# Substitutions in a minibinder for RNA polymerase subunit omega

The target is DNA-directed RNA polymerase subunit omega from the PVC group.

Target sequence: MNAYYLEKAKERMPNIPLLVNVVSKRVRQLNAGQRPLIKPDTLDMDHLDLALKEIAEGKLSAELGALPTPQAEVGRSLLAL

Starting binder sequence: MSAKEYARRELLLFMMLNDGKSPEEAVRLIKAMSYKEVMREMNRLGKALGDDEFPNQALSPLVPEALRLLREAFN

Modelled complex:
Amino acid sequence: MNAYYLEKAKERMPNIPLLVNVVSKRVRQLNAGQRPLIKPDTLDMDHLDLALKEIAEGKLSAELGALPTPQAEVGRSLLAL
Amino acid sequence: MSAKEYARRELLLFMMLNDGKSPEEAVRLIKAMSYKEVMREMNRLGKALGDDEFPNQALSPLVPEALRLLREAFN
């Protein structure tokens, strides 16, 4: 796992209160059997790392009804829960 | 400590701030935890935090100091 995914998730979601909220909710969804939004690094990747990867790759923002723009500036990107 | 273990402590730190702990208290608690205890506490806090509908924006100004203290505790 991966300091890399936490650092990338922080870049994509610099609002740390939001990051904590989104990570916690996503881990619960994955534990309840929801399908990953991205290809896991391994078959046994823990759900915390997987949630961080999903945020790092911008997939959670798109699922919550706002698309990440390819050219969005940090701090002005549309982030939706 | 490995980068993986540090990153998990960093995430626990954010969860503790969101739970209302000060940066100093959160770092003090994390410094005393084994890796197994860190994982158990993240699991416990993650369950409680997932019931919240809205981010707790009051923790944003605490984050820079908390990160500095955590770095000092483990570097």
């Amino acid at each position: 796992m991966n300091a890399y995914y936490l650092e990338k998730a922080k870049e994509r979601m610099p609002n740390i209160p939001l990051l904590v909220n989104v990570v916690s909710k996503r881990v619960r969804q994955l534990n309840a059997g929801q399908r990953p939004l991205i290809k896991p690094d391994t078959l046994d990747m823990d759900h915390l790392d997987l949630a961080l990867k999903e945020i790092a790759e911008g997939k959670l923002s798109a699922e919550l009804g706002a698309l990440p723009t390819p050219q969005a500036e940090v701090g002005r990107s549309l982030l939706a829960l | 400590m490995s980068a993986k273990e540090y990153a998990r402590r960093e995430l626990l730190l954010f969860m503790m701030l969101n739970d209302g702990k000060s940066p100093e208290e959160a770092v003090r608690l994390i410094k005393a935890m084994s890796y197994k205890e860190v994982m158990r506490e993240m699991n416990r806090l993650g369950k409680a935090l997932g019931d919240d509908e809205f981010p707790n924006q009051a923790l944003s100004p605490l984050v820079p100091e908390a990160l500095r203290l955590l770095r000092e505790a483990f570097n």

All structures and binding effects described here are computed predictions rather than measurements.

## Helix 1 and the end of helix 3

Round 1 makes the substitution N18M in the binder's helix 1, where N18 rests against target V20. In terms of binding, is this an improvement or a regression over the parent, meaning the best design so far?

Prediction: A regression. The variant cannot be placed reliably on the target, so no new contacts explain the loss. The starting design remains the parent.

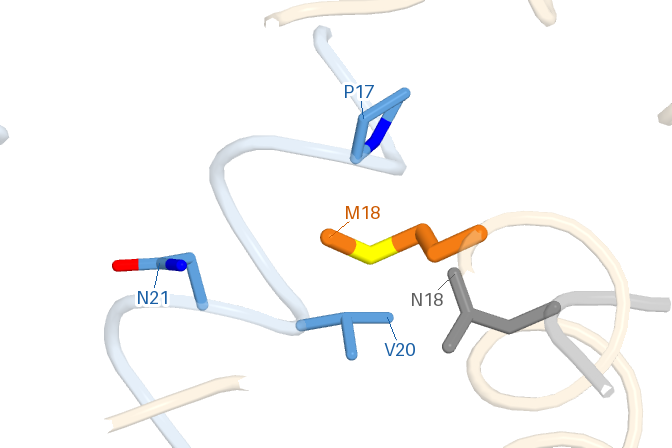
N18M near target P17, V20 and N21, with the old side chain gray, the new one orange and target residues blue. Each close-up shows one of several predicted models, with close polar atoms joined by dashes; the discussion ignores those that don't recur across predictions.

In round 2, R8W replaces a helix 1 arginine that forms salt bridges with target D46 and D49. If this were the only difference from the parent, would binding remain the same?

Prediction: No, it would be expected to decrease sharply. No dependable binding geometry emerges. Uncharged tryptophan cannot form salt bridges, and this acidic patch probably needs a positive partner.

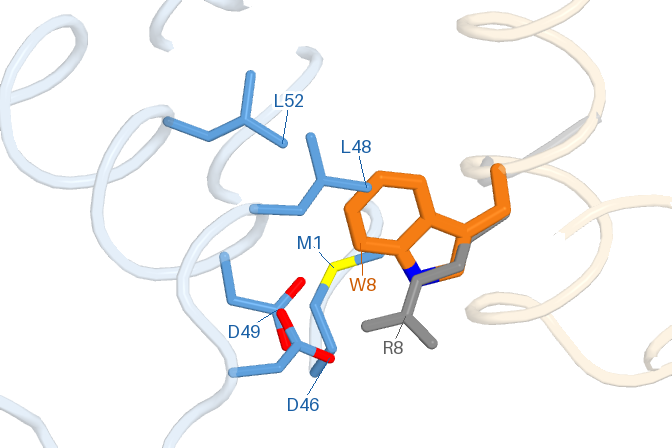
R8W overlaid on the parent's pose, near target D46, L48 and D49.

Round 3 tests A3G in helix 1, where the binder's A3 only grazes the target's own A3. Would it disrupt binding?

Prediction: Yes, modelled binding is severely disrupted, and the complex becomes uncertain. So faint a contact hardly explains this, though flexible glycine may destabilize the start of the helix.

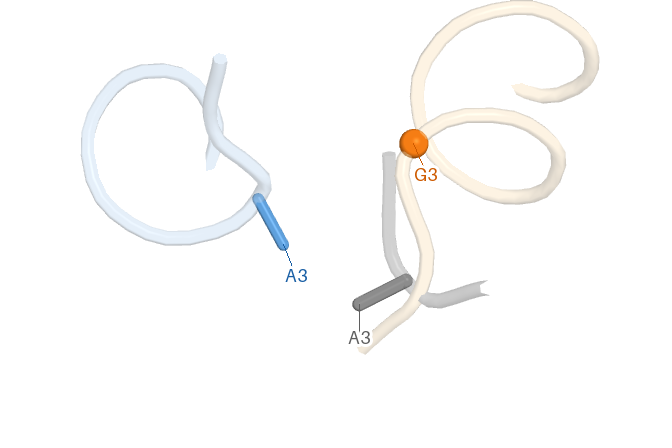
A3G overlaid on the parent's pose, beside target A3.

Round 4 makes N18H, changing the binder asparagine that lies against target V20. In which direction does affinity shift?

Prediction: Downward; predicted affinity drops steeply. The binder finds no well-defined position, perhaps because the rigid ring fits poorly where a small amide sat.

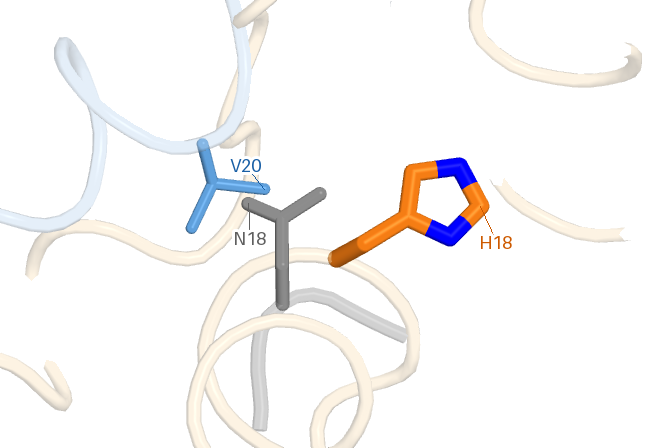
N18H overlaid on the parent's pose, beside target V20.

Round 5 brings K47Y to helix 3, where binder K47 makes a backbone hydrogen bond to target R28. Is the variant an improvement or a regression?

Prediction: A large regression, with no trustworthy arrangement of the complex. Tyrosine could in principle make the same backbone bond, so its bulk or the lost charge may be responsible.

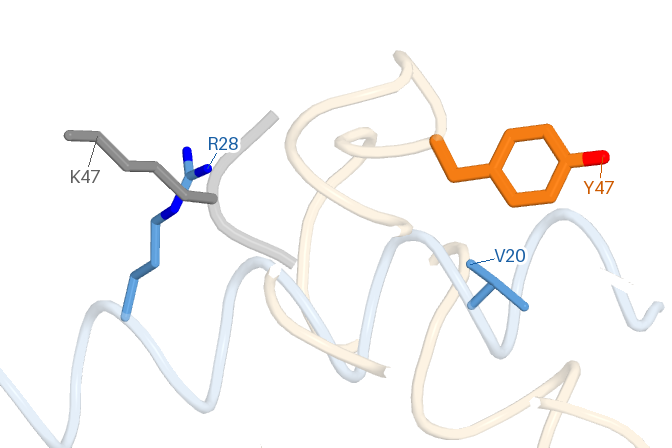
K47Y overlaid on the parent's pose, with target V20 and R28.

In round 6, A7Y replaces a helix 1 alanine nestled against target A3. With this difference alone, would binding remain the same?

Prediction: No, computed binding would decrease greatly. The new contacts are uncertain, but an aromatic ring probably needs more room than this close approach allows.

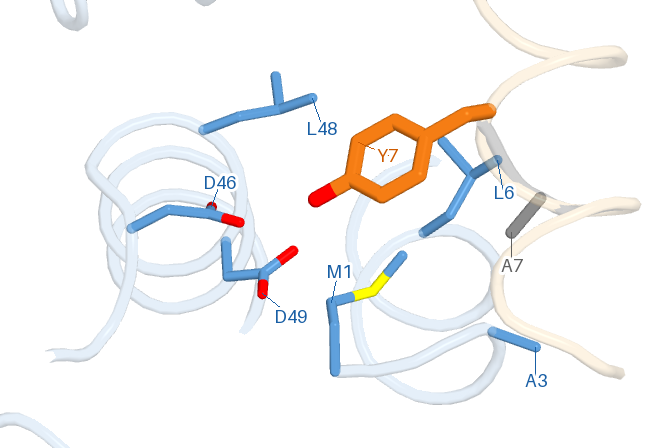
A7Y overlaid on the parent's pose, near target A3, L6 and L48.

Round 7 tests K4L, at a helix 1 lysine that has no persistent contact with the target in the parent. Would it disrupt binding?

Prediction: Yes, predicted binding is badly disrupted, and no clear placement emerges. The parent's contacts do not explain this; the lysine may help through longer-range attraction to acidic target residues.

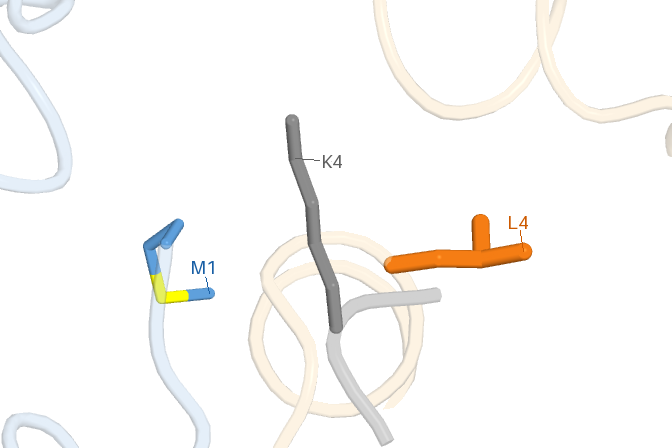
K4L overlaid on the parent's pose, near target M1.

Round 8 makes N18I, again at the binder asparagine touching target V20. Which way does affinity move?

Prediction: Downward; expected affinity falls a long way, and the binding geometry is unresolved. Methionine, histidine and isoleucine all lose to asparagine, suggesting that a small polar residue suits this position despite its hydrophobic neighbor.

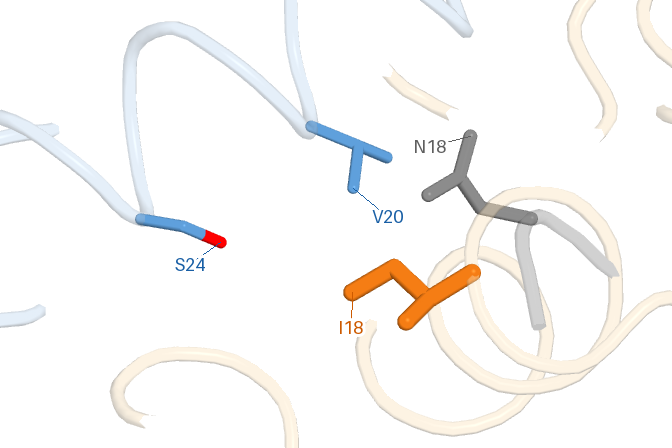
N18I overlaid on the parent's pose, near target V20 and S24.

## Helix 4

Round 9 introduces S60Q in helix 4, where binder S60 just brushes target N15 and P17. Is this an improvement or a regression over the parent, still the starting design?

Prediction: An improvement, and S60Q is carried forward. Q60 hydrogen-bonds to the backbone of target P14 and I16 and lies against target I16 and P17. The longer side chain probably reaches backbone groups that serine cannot. Elsewhere, target V20 gains contact with binder L49 and loses it with binder N18.

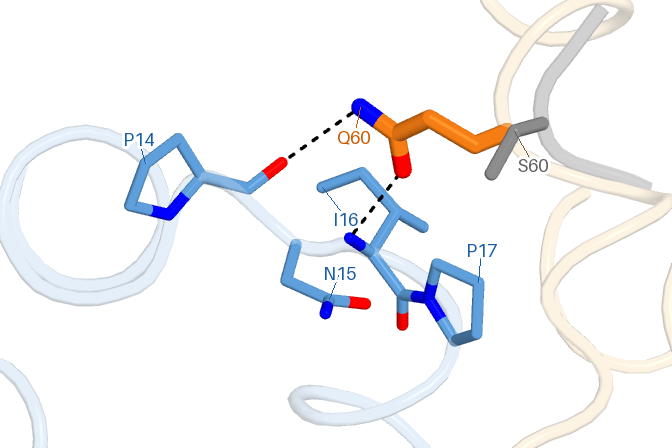
S60Q with target P14, N15, I16 and P17.

## The middle of helix 1

In round 10, F14Y adds a hydroxyl to the binder ring that sits against target K10, I16 and V20. If nothing else changed, would binding remain the same?

Prediction: No, it would be expected to decrease sharply. The variant has no reliable docked position. The hydroxyl may be forced into largely nonpolar surroundings without a hydrogen-bond partner.

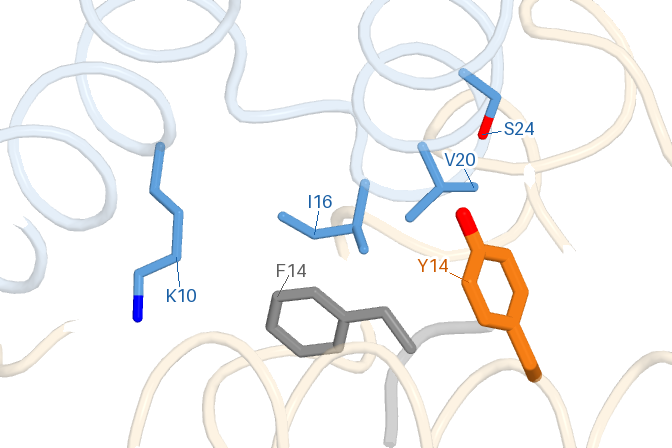
F14Y overlaid on the parent's pose, near target K10, I16, V20 and S24.

Round 11 tests A7F. In the current parent, binder A7 touches target A3 and L6. Would the substitution disrupt binding?

Prediction: Yes, modelled binding is severely disrupted, leaving the complex poorly defined. Phenylalanine and tyrosine both fare badly here, which points to ring size rather than the hydroxyl.

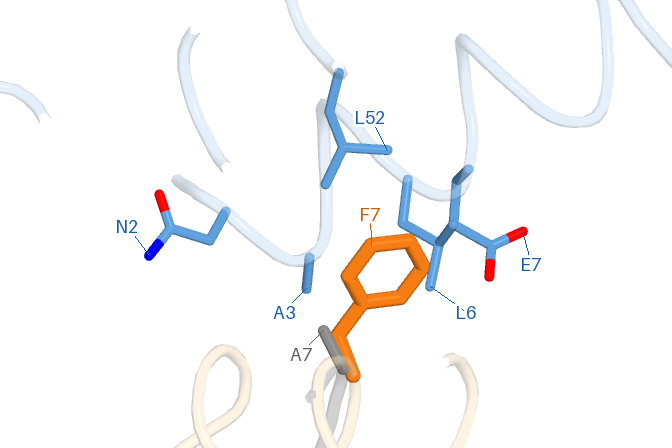
A7F overlaid on the parent's pose, near target A3, L6 and E7.

Round 12 makes E10F. Binder E10 leans on target L6 and forms a salt bridge with target K10, but lies near the like-charged target E7. In which direction does affinity shift?

Prediction: Downward; predicted affinity drops steeply. F10 contacts target L6, K10 and I16, and the binder shifts. Binder A3 and V63 gain contact with target A3 and P17 respectively, and binder Q60 hydrogen-bonds to target N15. However, binder F14 leaves target K10, and backbone hydrogen bonds from binder K47 and D52 to target R28 and K25 disappear. The added contacts apparently cannot repay the lost salt bridge and the displacement.

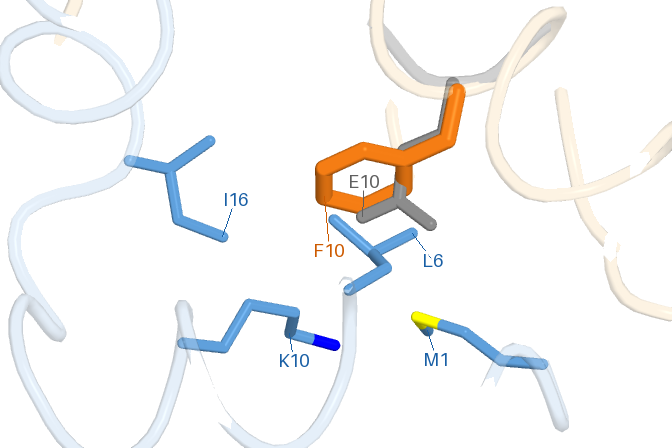
E10F with the parent overlaid on the variant's pose, near target L6, K10 and I16.

## The loop leading into helix 4

Round 13 places G50Y in the binder's loop, where G50 lightly touches target S24, K25 and R28. Is the variant an improvement or a regression?

Prediction: A large regression, with no credible placement on the target. The loop passes close to a target helix, and probably depends on glycine's small size or backbone freedom.

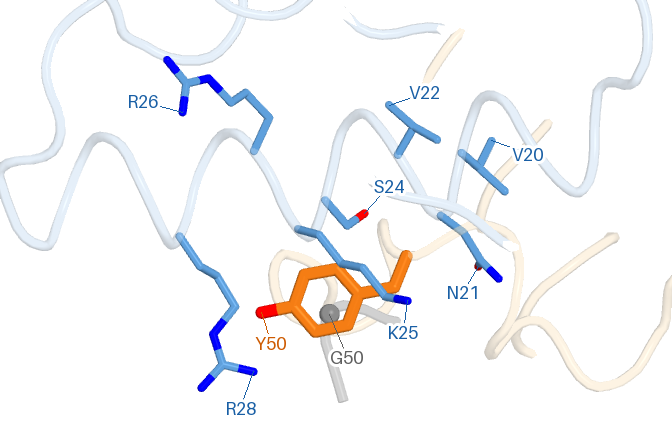
G50Y overlaid on the parent's pose, near target N21, S24, K25 and R28.

In round 14, F54P replaces a binder loop residue that makes no lasting target contact. If this were the only difference, would binding remain the same?

Prediction: No, computed binding would increase, and F54P joins S60Q in the parent. P54 only skims target N21, but contacts rearrange elsewhere. Binder N18 regains target V20, binder L49 meets target N21, and binder G46 takes over from K47 in making a backbone hydrogen bond to target R28. Binder F14 loses target V20, and binder D52 loses its backbone bond to target K25. Proline plausibly helps by holding the loop in a favorable shape.

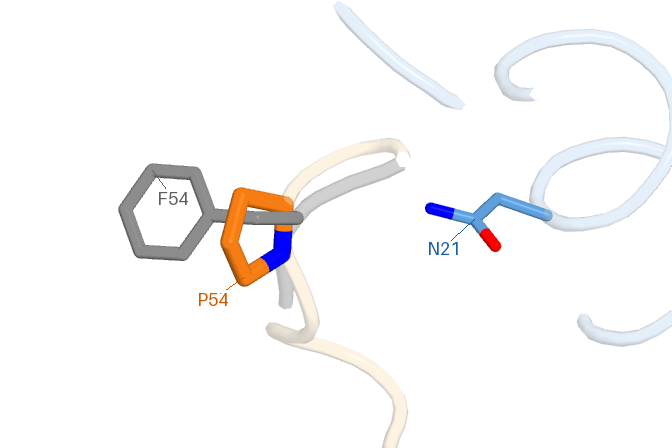
F54P beside target N21.

Round 15 tests Q57A in helix 4, where binder Q57 hydrogen-bonds to target N15 and rests on target P17. Would it disrupt binding?

Prediction: No, modelled binding looks undisturbed. A57 loses the hydrogen bond and scarcely reaches target P17, so these contacts seem to add little, perhaps because water can satisfy the same polar groups. The parent keeps Q57.

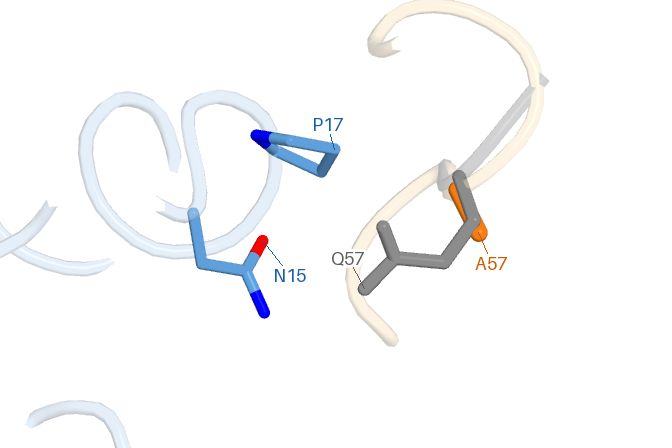
Q57A with target N15 and P17.

## Positions facing the target helix from I16 to R28

Round 16 applies F14Y to the parent carrying F54P and S60Q, in which binder F14 touches target K10 and I16. Which way does affinity move?

Prediction: Downward; expected affinity again falls sharply, with no settled binding geometry. The hydroxyl appears to be poorly tolerated with either version of the binder's loop.

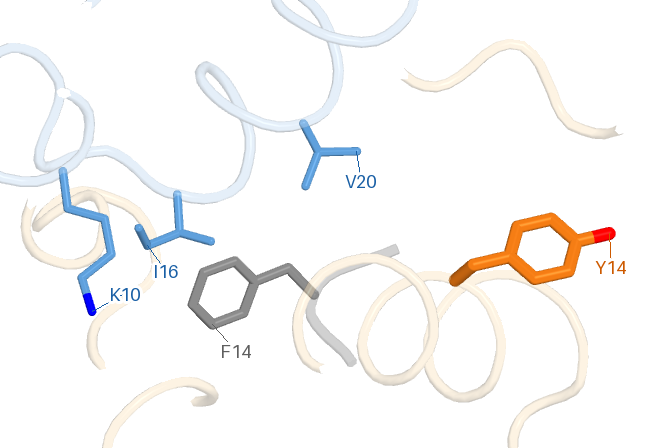
F14Y overlaid on the parent's pose, near target K10, I16 and V20.

Round 17 makes F14P, removing the same binder ring from target K10 and I16. Is this an improvement or a regression?

Prediction: A regression, though a smaller one than with tyrosine. Binder P14 contacts target I16 and V20, and binder M15 replaces N18 against that valine. Binder E10 loses both its contact with target L6 and its salt bridge with target K10. Proline probably distorts helix 1, unsettling its neighbors.

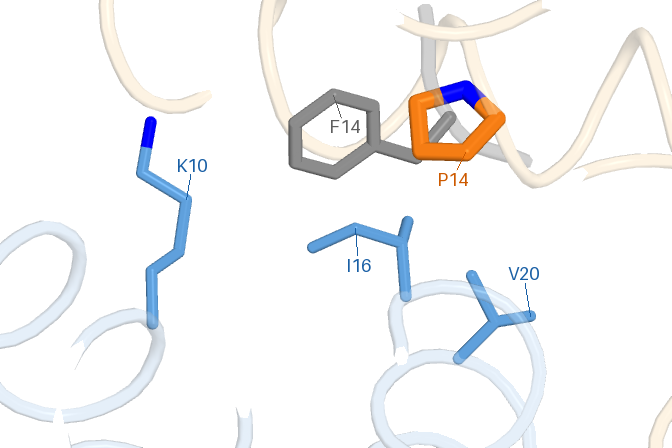
F14P with target K10, I16 and V20.

In round 18, G46I replaces a helix 3 glycine that makes a backbone hydrogen bond to target R28. With this difference alone, would binding remain the same?

Prediction: No, it would be expected to increase, and G46I is carried forward. I46 keeps the backbone bond and settles against target S24 and V27. Binder L49 gains contact with target S24, while binder D51 loses contact with target K25. Isoleucine likely fills space that glycine leaves empty, burying nonpolar surface.

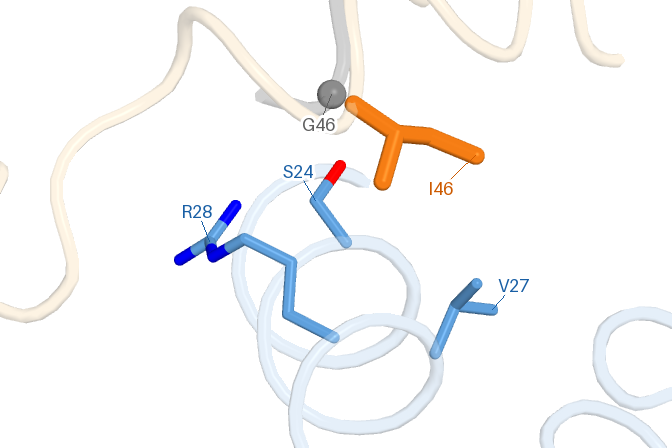
G46I with target S24, V27 and R28.

Round 19 tests E53I in the loop, where binder E53 makes a backbone hydrogen bond to target N21. Would it disrupt binding?

Prediction: No, predicted binding is about the same. I53 makes the same backbone bond, which suggests that the side chain matters little. The parent keeps E53.

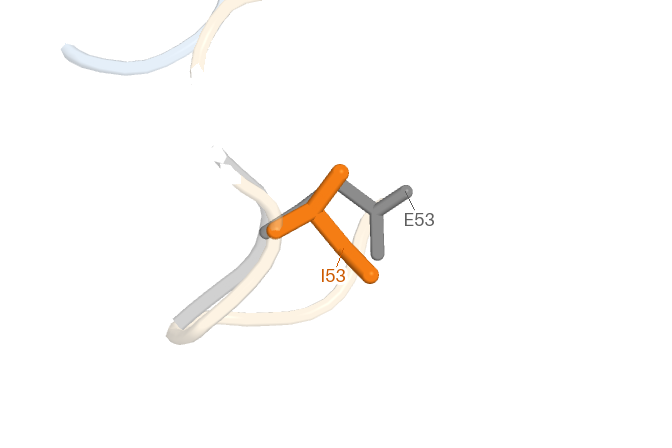
E53I, with no target residue close enough to be drawn.

## The whole interface

The best design combines G46I, F54P and S60Q. It is predicted to bind far better than the starting design, and its interface is modelled with confidence.

Final binder sequence: MSAKEYARRELLLFMMLNDGKSPEEAVRLIKAMSYKEVMREMNRLIKALGDDEPPNQALQPLVPEALRLLREAFN

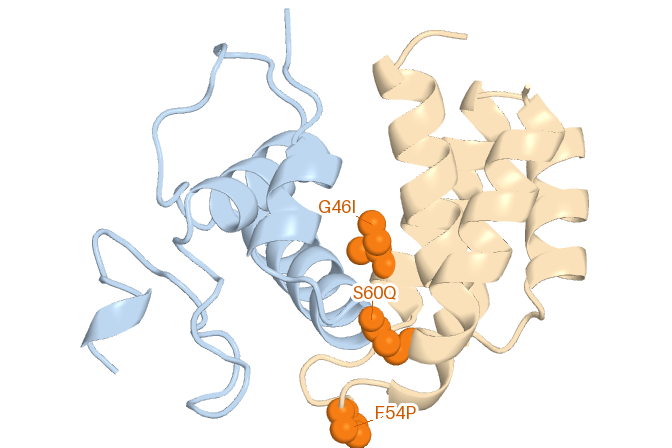
The final complex, with the target pale blue, the binder pale orange and the side chains that differ from the start as orange spheres.

Along binder helix 1, the predictions favor complementary charges: K4 pairs with target D49 in the final design, R8 with target D46 and D49, and E10 with target K10. They also favor a small residue at position 7, phenylalanine at 14 against target K10 and I16, and asparagine at 18 beside target V20. Binder L11 and M42 cover target L48, though neither is varied here.

In helix 3 and the loop, they favor a hydrophobic side chain at 46 against target S24 and V27, glycine at 50 and proline at 54. Backbone hydrogen bonds tie this region to target N21 and R28, and binder D51 adds a salt bridge to that arginine.

In helix 4, they favor a polar side chain at 60 long enough to reach the backbone of target P14 and I16, while binder P55, L59 and V63 cover the nonpolar stretch from target I16 to L18. Binder positions 53 and 57 tolerate the substitutions tried.

The predictions argue against removing the charges at binder positions 4, 8 and 10, putting aromatic rings at 7, 47 or 50, enlarging residue 18, adding a hydroxyl to F14, and introducing glycine at 3 or proline at 14.